A nanobody against a ribose-phosphate pyrophosphokinase domain

Target sequence: MPELKLFAGRSNPRLAERIAKLVGQRLGECQIRNFSDGEIWVKYAENIRGSDVFIIQSTNPPADNLMELLIMVDAARRASARRVTAVIP

Starting nanobody sequence: QVQLVESGGGVVQTGDSLMLSCTVSGHSISTAVAGWFRQTPRKQREFVAAIDSSGDIIIYGNSVKGRFTVSRDNAKNMVYLRMNSLKPEDTAVYFCAVAIPRSSTSLSYRAHIYWGQGTQVTVSS

This is the structural model for those sequences.
């Protein structure tokens, strides 16, 4: 059975922790940084290859929250996650 | 230089359809995630629709779900937004955005986000 991995973006960390507790999972380690010129950097600090990855991100304004979610999804796919699911509360 | 130019905006009536286009120059979008956003003068920019690089993952804002369709044509380097059943509350400046990867490894992913200048859509009652 593929391992379930749960991650959160930066939009609402308290809500993400509450969701993790309700489903009985810890949030995985993911580093997110903004750089100049509109760059965003995402690093999954855990091996997510072959895992079912869920990404929690509230997408309320500002628009950067949604762009961060999309980048996290794409980063997980490039890291060979088996499945990537966006959880938009 | 990467540039995004939206087109297809205009003034229409309630219930009409419009198609917005986003032409990207200076870089291929074949590896990019893309999205559409909209803004009115008194509000922050609102998410409308997004599509990943393969077209497999598509996300819509709740206010437009079922009425709007995002799509992409990687060969033409374009992103589209088909807007059906337009309402006065859809009146806004519509922006496209792409996140283009600059580097990626098995552990990290860096992307640069580019925004267009926007195109006005006005829906009359």
């Amino acid at each position: 059975m593929p391992e379930l991995k749960l991650f959160a973006g930066r939009s609402n960390p308290r809500l993400a922790e509450r969701i993790a507790k309700l489903v009985g999972q810890r949030l995985g380690e993911c580093q997110i940084r903004n750089f100049s010129d509109g760059e965003i950097w995402v690093k999954y600090a855990e091996n997510i290859r072959g895992s079912d990855v869920f990404i929690i991100q509230s997408t309320n304004p500002p628009a950067d929250n949604l762009m961060e979610l999309l980048i996290m999804v794409d980063a997980a796919r490039r890291a060979s996650a088996r499945r990537v699911t966006a959880v938009i509360p | 230089q990467v540039q995004l130019v939206e087109s297809g905006g205009g003034v229409v009536q309630t219930g009409d359809s419009l198609m917005l286009s986003c032409t990207v120059s200076g870089h291929s979008i074949s590896t990019a995630v893309a999205g559409w956003f909209r803004q009115t003068p008194r509000k922050q920019r609102e998410f409308v629709a997004a599509i990943d690089s393969s077209g497999d993952i598509i996300i819509y804002g709740n206010s437009v779900k079922g009425r709007f369709t995002v799509s992409r044509d990687n060969a033409k380097n374009m992103v589209y937004l088909r807007m059906n059943s337009l309402k006065p509350e859809d009146t806004a400046v519509y922006f496209c955005a792409v996140a283009i990867p600059r580097s990626s490894t098995s552990l990290s992913y860096r992307a640069h986000i580019y925004w267009g200048q926007g195109t006005q859509v006005t829906v009359s009652s």

The target is a ribose-phosphate pyrophosphokinase N-terminal domain-containing protein from the FCB group. Its site combines a helix, bearing hydrophobic M67, L70 and I71 and charged D74, R77 and R78, with a loop and strand running from D37 to Y44. The nanobody's CDR3 lies along the strand, while CDR1, CDR2 and the framework face the helix.

Residues are numbered sequentially along each chain, without an antibody scheme. All structures and binding effects here are computed rather than measured, and may be mistaken. Each variant is compared with the template, the best design so far.

The variant with D56S and S104N is predicted to bind about as well as the starting template. In CDR2, serine replaces a salt bridge to target R77 with a hydrogen bond, while either residue at CDR3 position 104 only grazes target R78. The charge at 56 appears dispensable.

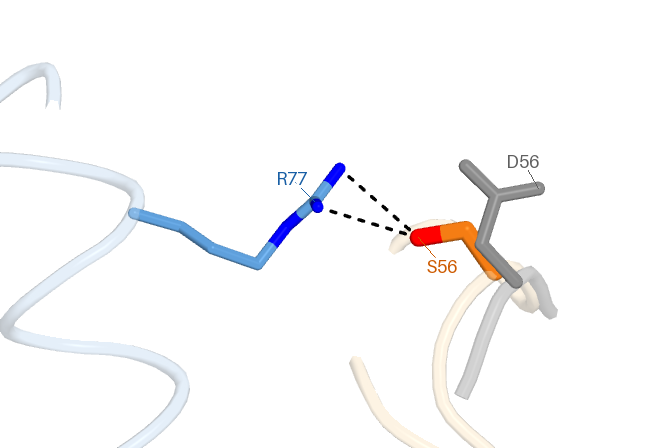
Binder substitution D56S beside target R77, with the old side chain gray, the new one orange and target residues blue. These views use one predicted model apiece and draw its polar contacts as dashes; the description keeps to bonds found in a majority of the models.

Y109R, in CDR3, is predicted to be harmless. Arginine keeps the backbone hydrogen bond to target V42, loses contact with target I71 and turns a hydrogen bond with target D74 into a salt bridge. It also brings positive charge near target R78, which may cancel the benefit.

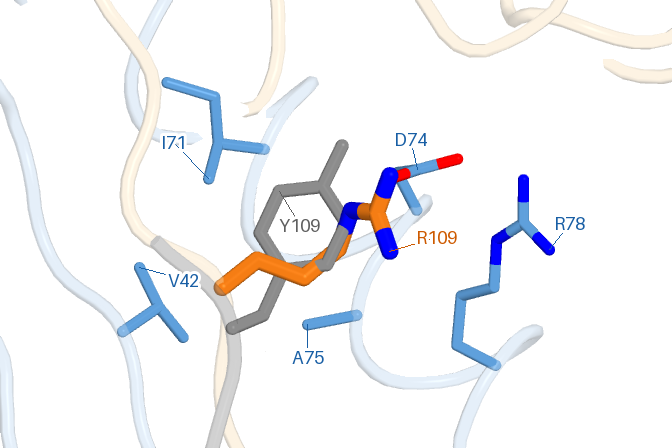
Y109R with target V42, I71, D74, A75 and R78.

V33E, in CDR1, leaves predicted binding about the same. Like valine, glutamate rests against target L70 and D74. Its charge should be unwelcome beside D74, and the contacts do not explain the tolerance.

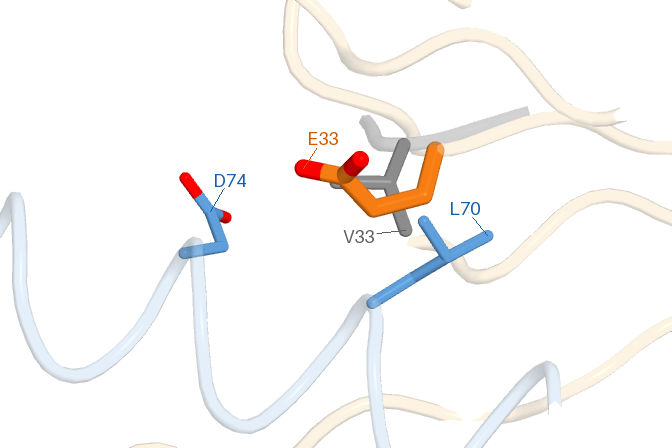
V33E with target L70 and D74.

Combining A97L with Y109R is predicted to be harmful, and the complex has no reliable modelled arrangement. Since Y109R alone is tolerated, suspicion falls on A97L or the combination. Binder A97, at the base of CDR3, touches target M67 and may have little room to grow.

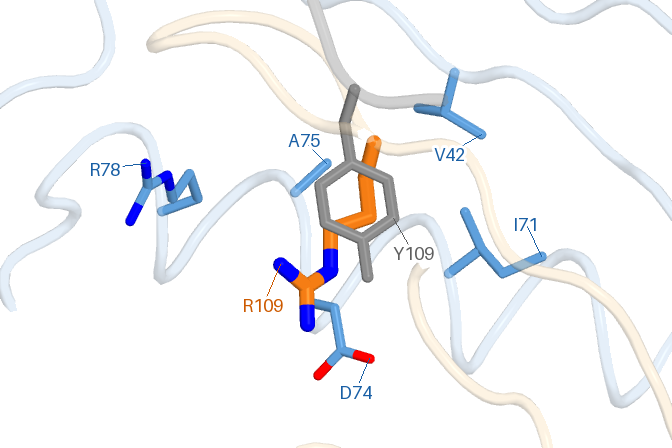
Y109R with target V42, I71, D74, A75 and R78.

With A50L and D52E in CDR2, the nanobody is predicted to bind worse. In the template, A50 meets target L70 and D52 forms a salt bridge with target R77. Both side chains grow, so crowding is plausible, but the variant's placement is too uncertain to show it.

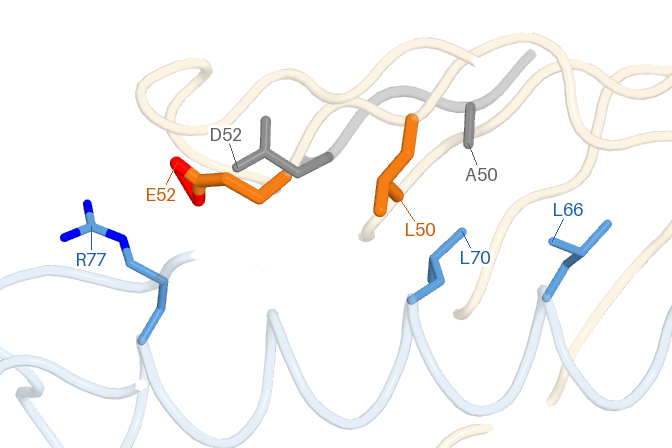
A50L and D52E with target L66, L70 and R77.

D52V together with D56N makes little predicted difference. Both aspartates give up their salt bridges to target R77: valine only brushes target L70, V73 and D74, and asparagine stays at the fringe of R77. These ion pairs seem to offer little net benefit, perhaps because charged groups must shed water to form them.

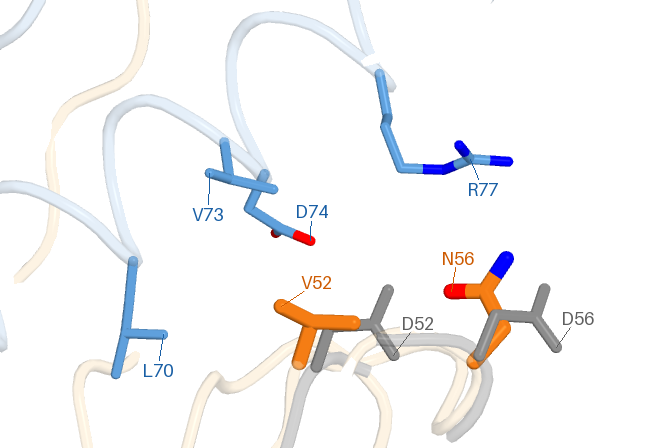
D52V and D56N with target L70, V73, D74 and R77.

A variant carrying A50Y and Y109Q is predicted to bind worse, with no dependable geometry. It puts a large ring where alanine meets target L70 and removes the ring lying against target I71, D74, A75 and R78. Either could be responsible, although both variants that enlarge position 50 fare poorly.

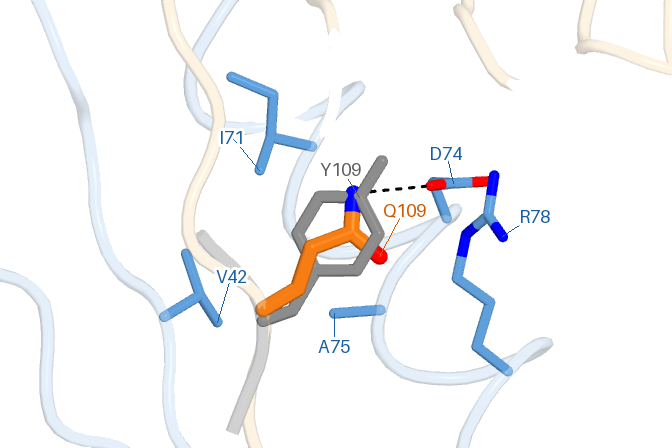
Y109Q with target V42, I71, D74, A75 and R78.

The pair T31I and D56N is predicted to be harmless. CDR1 position 31 hydrogen-bonds to target R78 through its backbone, which isoleucine does equally well. Binder N56 makes no lasting contact, again suggesting that the salt bridge there is optional.

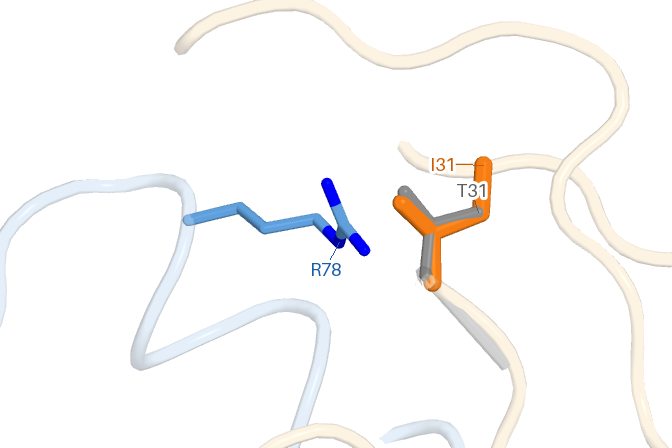
T31I with target R78.

A111R, in CDR3, is predicted to be harmful. The alanine shares a backbone hydrogen bond with target I40, whereas the arginine variant cannot be placed with confidence. A positive charge may sit badly near hydrophobic I40 and I71 and positive R78 of the target.

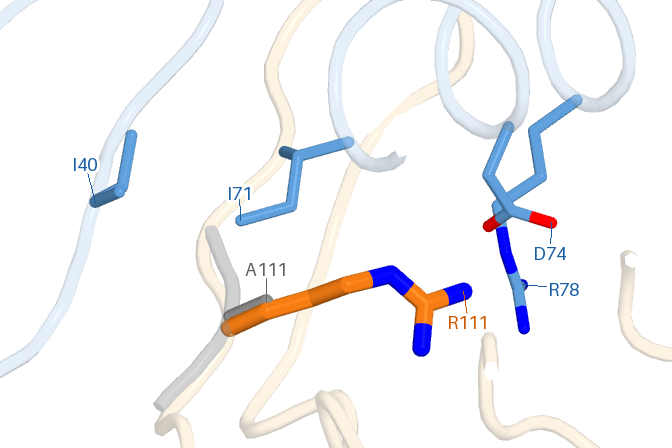
A111R with target I40, I71, D74 and R78.

Predicted binding holds steady with A34M and H112N. CDR1 position 34 remains marginal to target L70. In CDR3, histidine covers target D37, G38 and E39 and hydrogen-bonds to the D37 backbone, while asparagine retains only the E39 contact. Binder I113 also loses its backbone bond to G38, so this end of the pairing seems forgiving.

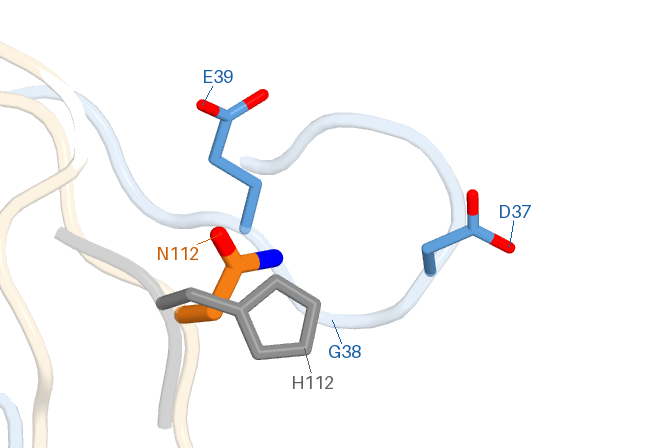
H112N with target D37, G38 and E39.

D52S is predicted to bind far better, and the variant becomes the template. Serine gives up the salt bridge to target R77 and only skims L70, D74 and R77. Meanwhile binder V33 gains target M67 and I71, and framework F47 gains target A63, though a few other contacts lapse. Removing an acid near target D74 may help, but neutral valine, tested alongside D56N, brought no gain. A small polar residue may be what lets the nanobody settle against the helix.

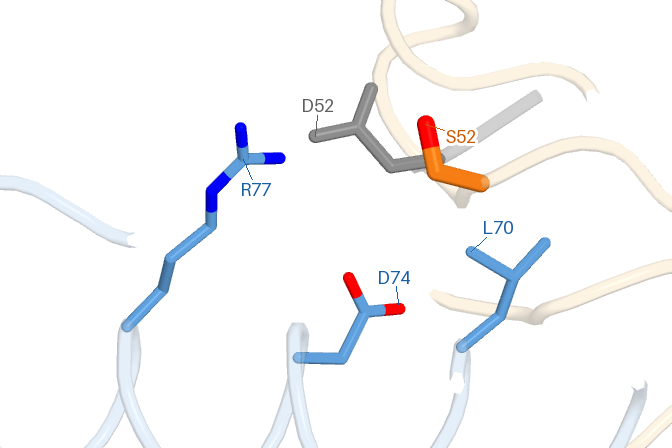
D52S with target L70, D74 and R77.

On this template, V33H with I59L is predicted to bind far worse. Histidine gains a hydrogen bond to the target L70 backbone but loses valine's contacts with M67 and I71. In CDR2, I59 reaches target L66, L69, L70 and I88, whereas leucine keeps only I88. Lost hydrophobic contact is the likely cost, though its division between the substitutions is unknown.

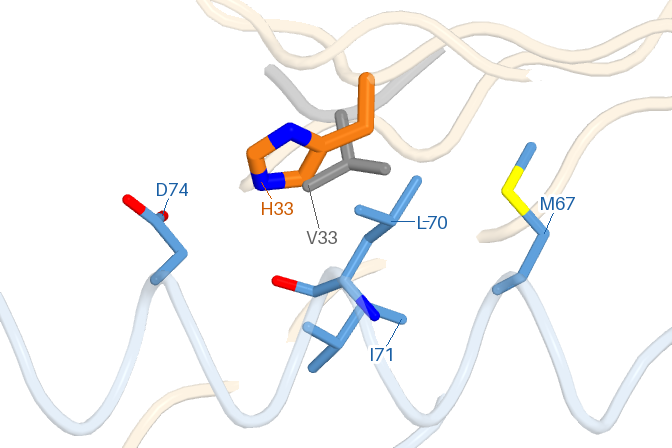
V33H with target M67, L70, I71 and D74.

R102I and A111Y, both in CDR3, are together predicted to be helpful and are carried forward. Isoleucine lies against target E39, which R102 scarcely reaches in this template. Tyrosine keeps the backbone bond to target I40, adds contact with I40, I71, D74 and A75, and hydrogen-bonds to D74 and the A75 backbone. Framework R45 also gains a salt bridge to target D64. Neither substitution is isolated, but the fit of this neutral ring suggests that size alone was not arginine's problem at 111.

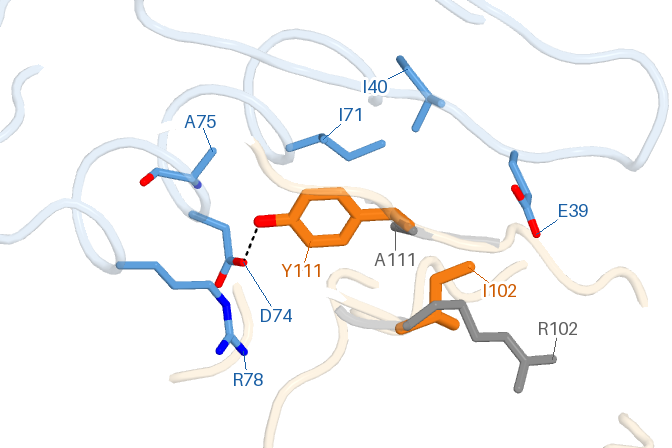
A111Y and R102I with target E39, I40, I71, D74, A75 and R78.

The CDR3 variant with P101L and L107N is predicted to bind better and becomes the template. Leucine, like proline, leans on target R78. Asparagine keeps the backbone bond to target Y44 but gives up side-chain contact with it. Binder T31 recovers a backbone bond to R78 that lapsed with D52S. These small shifts do not clearly explain the gain.

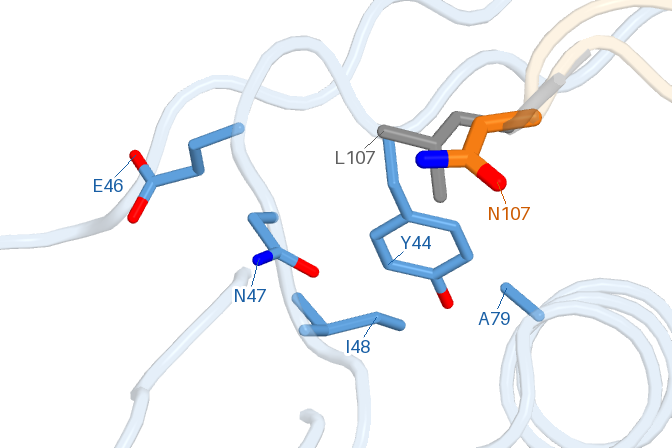
L107N with target Y44, E46, N47, I48 and A79.

I113Y, in CDR3, is predicted to be harmless but no improvement. The backbone bond to target G38 persists, and the ring adds contact with target I40, M67 and I71. Losses between binder V33 and target D74, and binder S108 and target W41, may offset this.

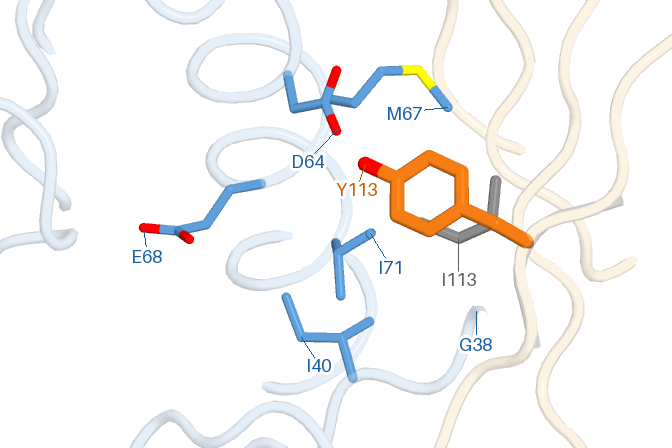
I113Y with target G38, I40, D64, M67, E68 and I71.

A99P with N107D, also in CDR3, leaves predicted binding essentially unchanged. Proline adds target M67 to alanine's contact with I71, and aspartate touches target K43 while keeping the backbone bond to Y44. Binder V33 loses M67, so contact seems merely redistributed.

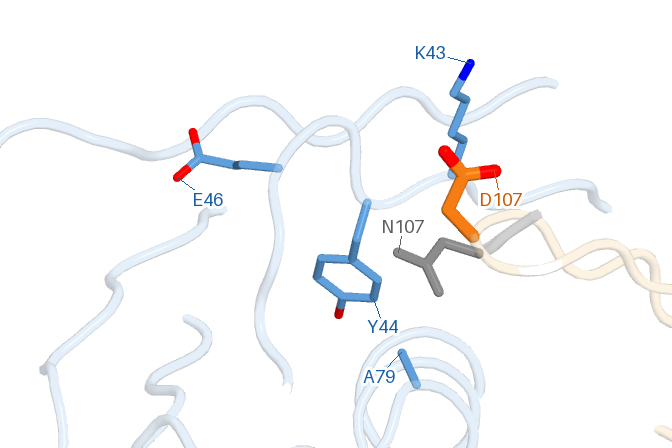
N107D with target K43, Y44, E46 and A79.

The best design carries D52S, P101L, R102I, L107N and A111Y. It has a confidently modelled interface and is predicted to bind far better than the start.

Final sequence: QVQLVESGGGVVQTGDSLMLSCTVSGHSISTAVAGWFRQTPRKQREFVAAISSSGDIIIYGNSVKGRFTVSRDNAKNMVYLRMNSLKPEDTAVYFCAVAILISSTSNSYRYHIYWGQGTQVTVSS

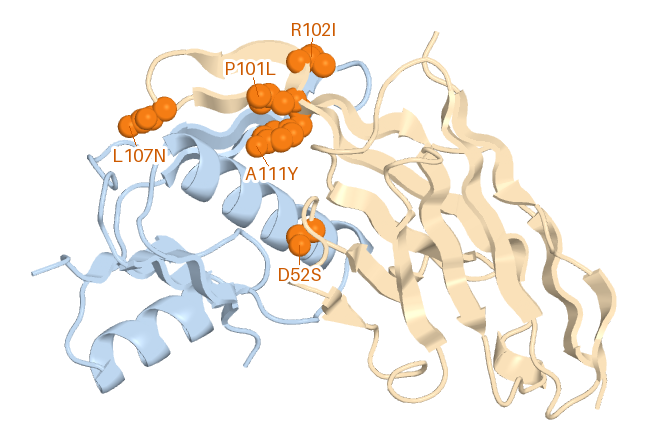
The final complex, with the target pale blue, the binder pale orange and side chains that differ from the start as orange spheres.

The predictions favor a CDR3 that pairs with the target strand through the backbones of binder positions 107, 109, 111 and 113. Side chains can vary at 107, 109 and 113, while 111 appears suited to a neutral aromatic residue that reaches target I71 and hydrogen-bonds to D74. Leucine at 101 and isoleucine at 102, against target R78 and E39, belong to favorable pairs of substitutions.

Along the helix, the predictions favor hydrophobic cover of target L66, M67 and L70 by binder V33, F37, F47 and I59, with a small serine at 52. Salt bridges to target R77 appear expendable. Arginine at 111 and the pairing of H33 with L59 are best avoided, as, less certainly, are bulkier residues at 50 and 97.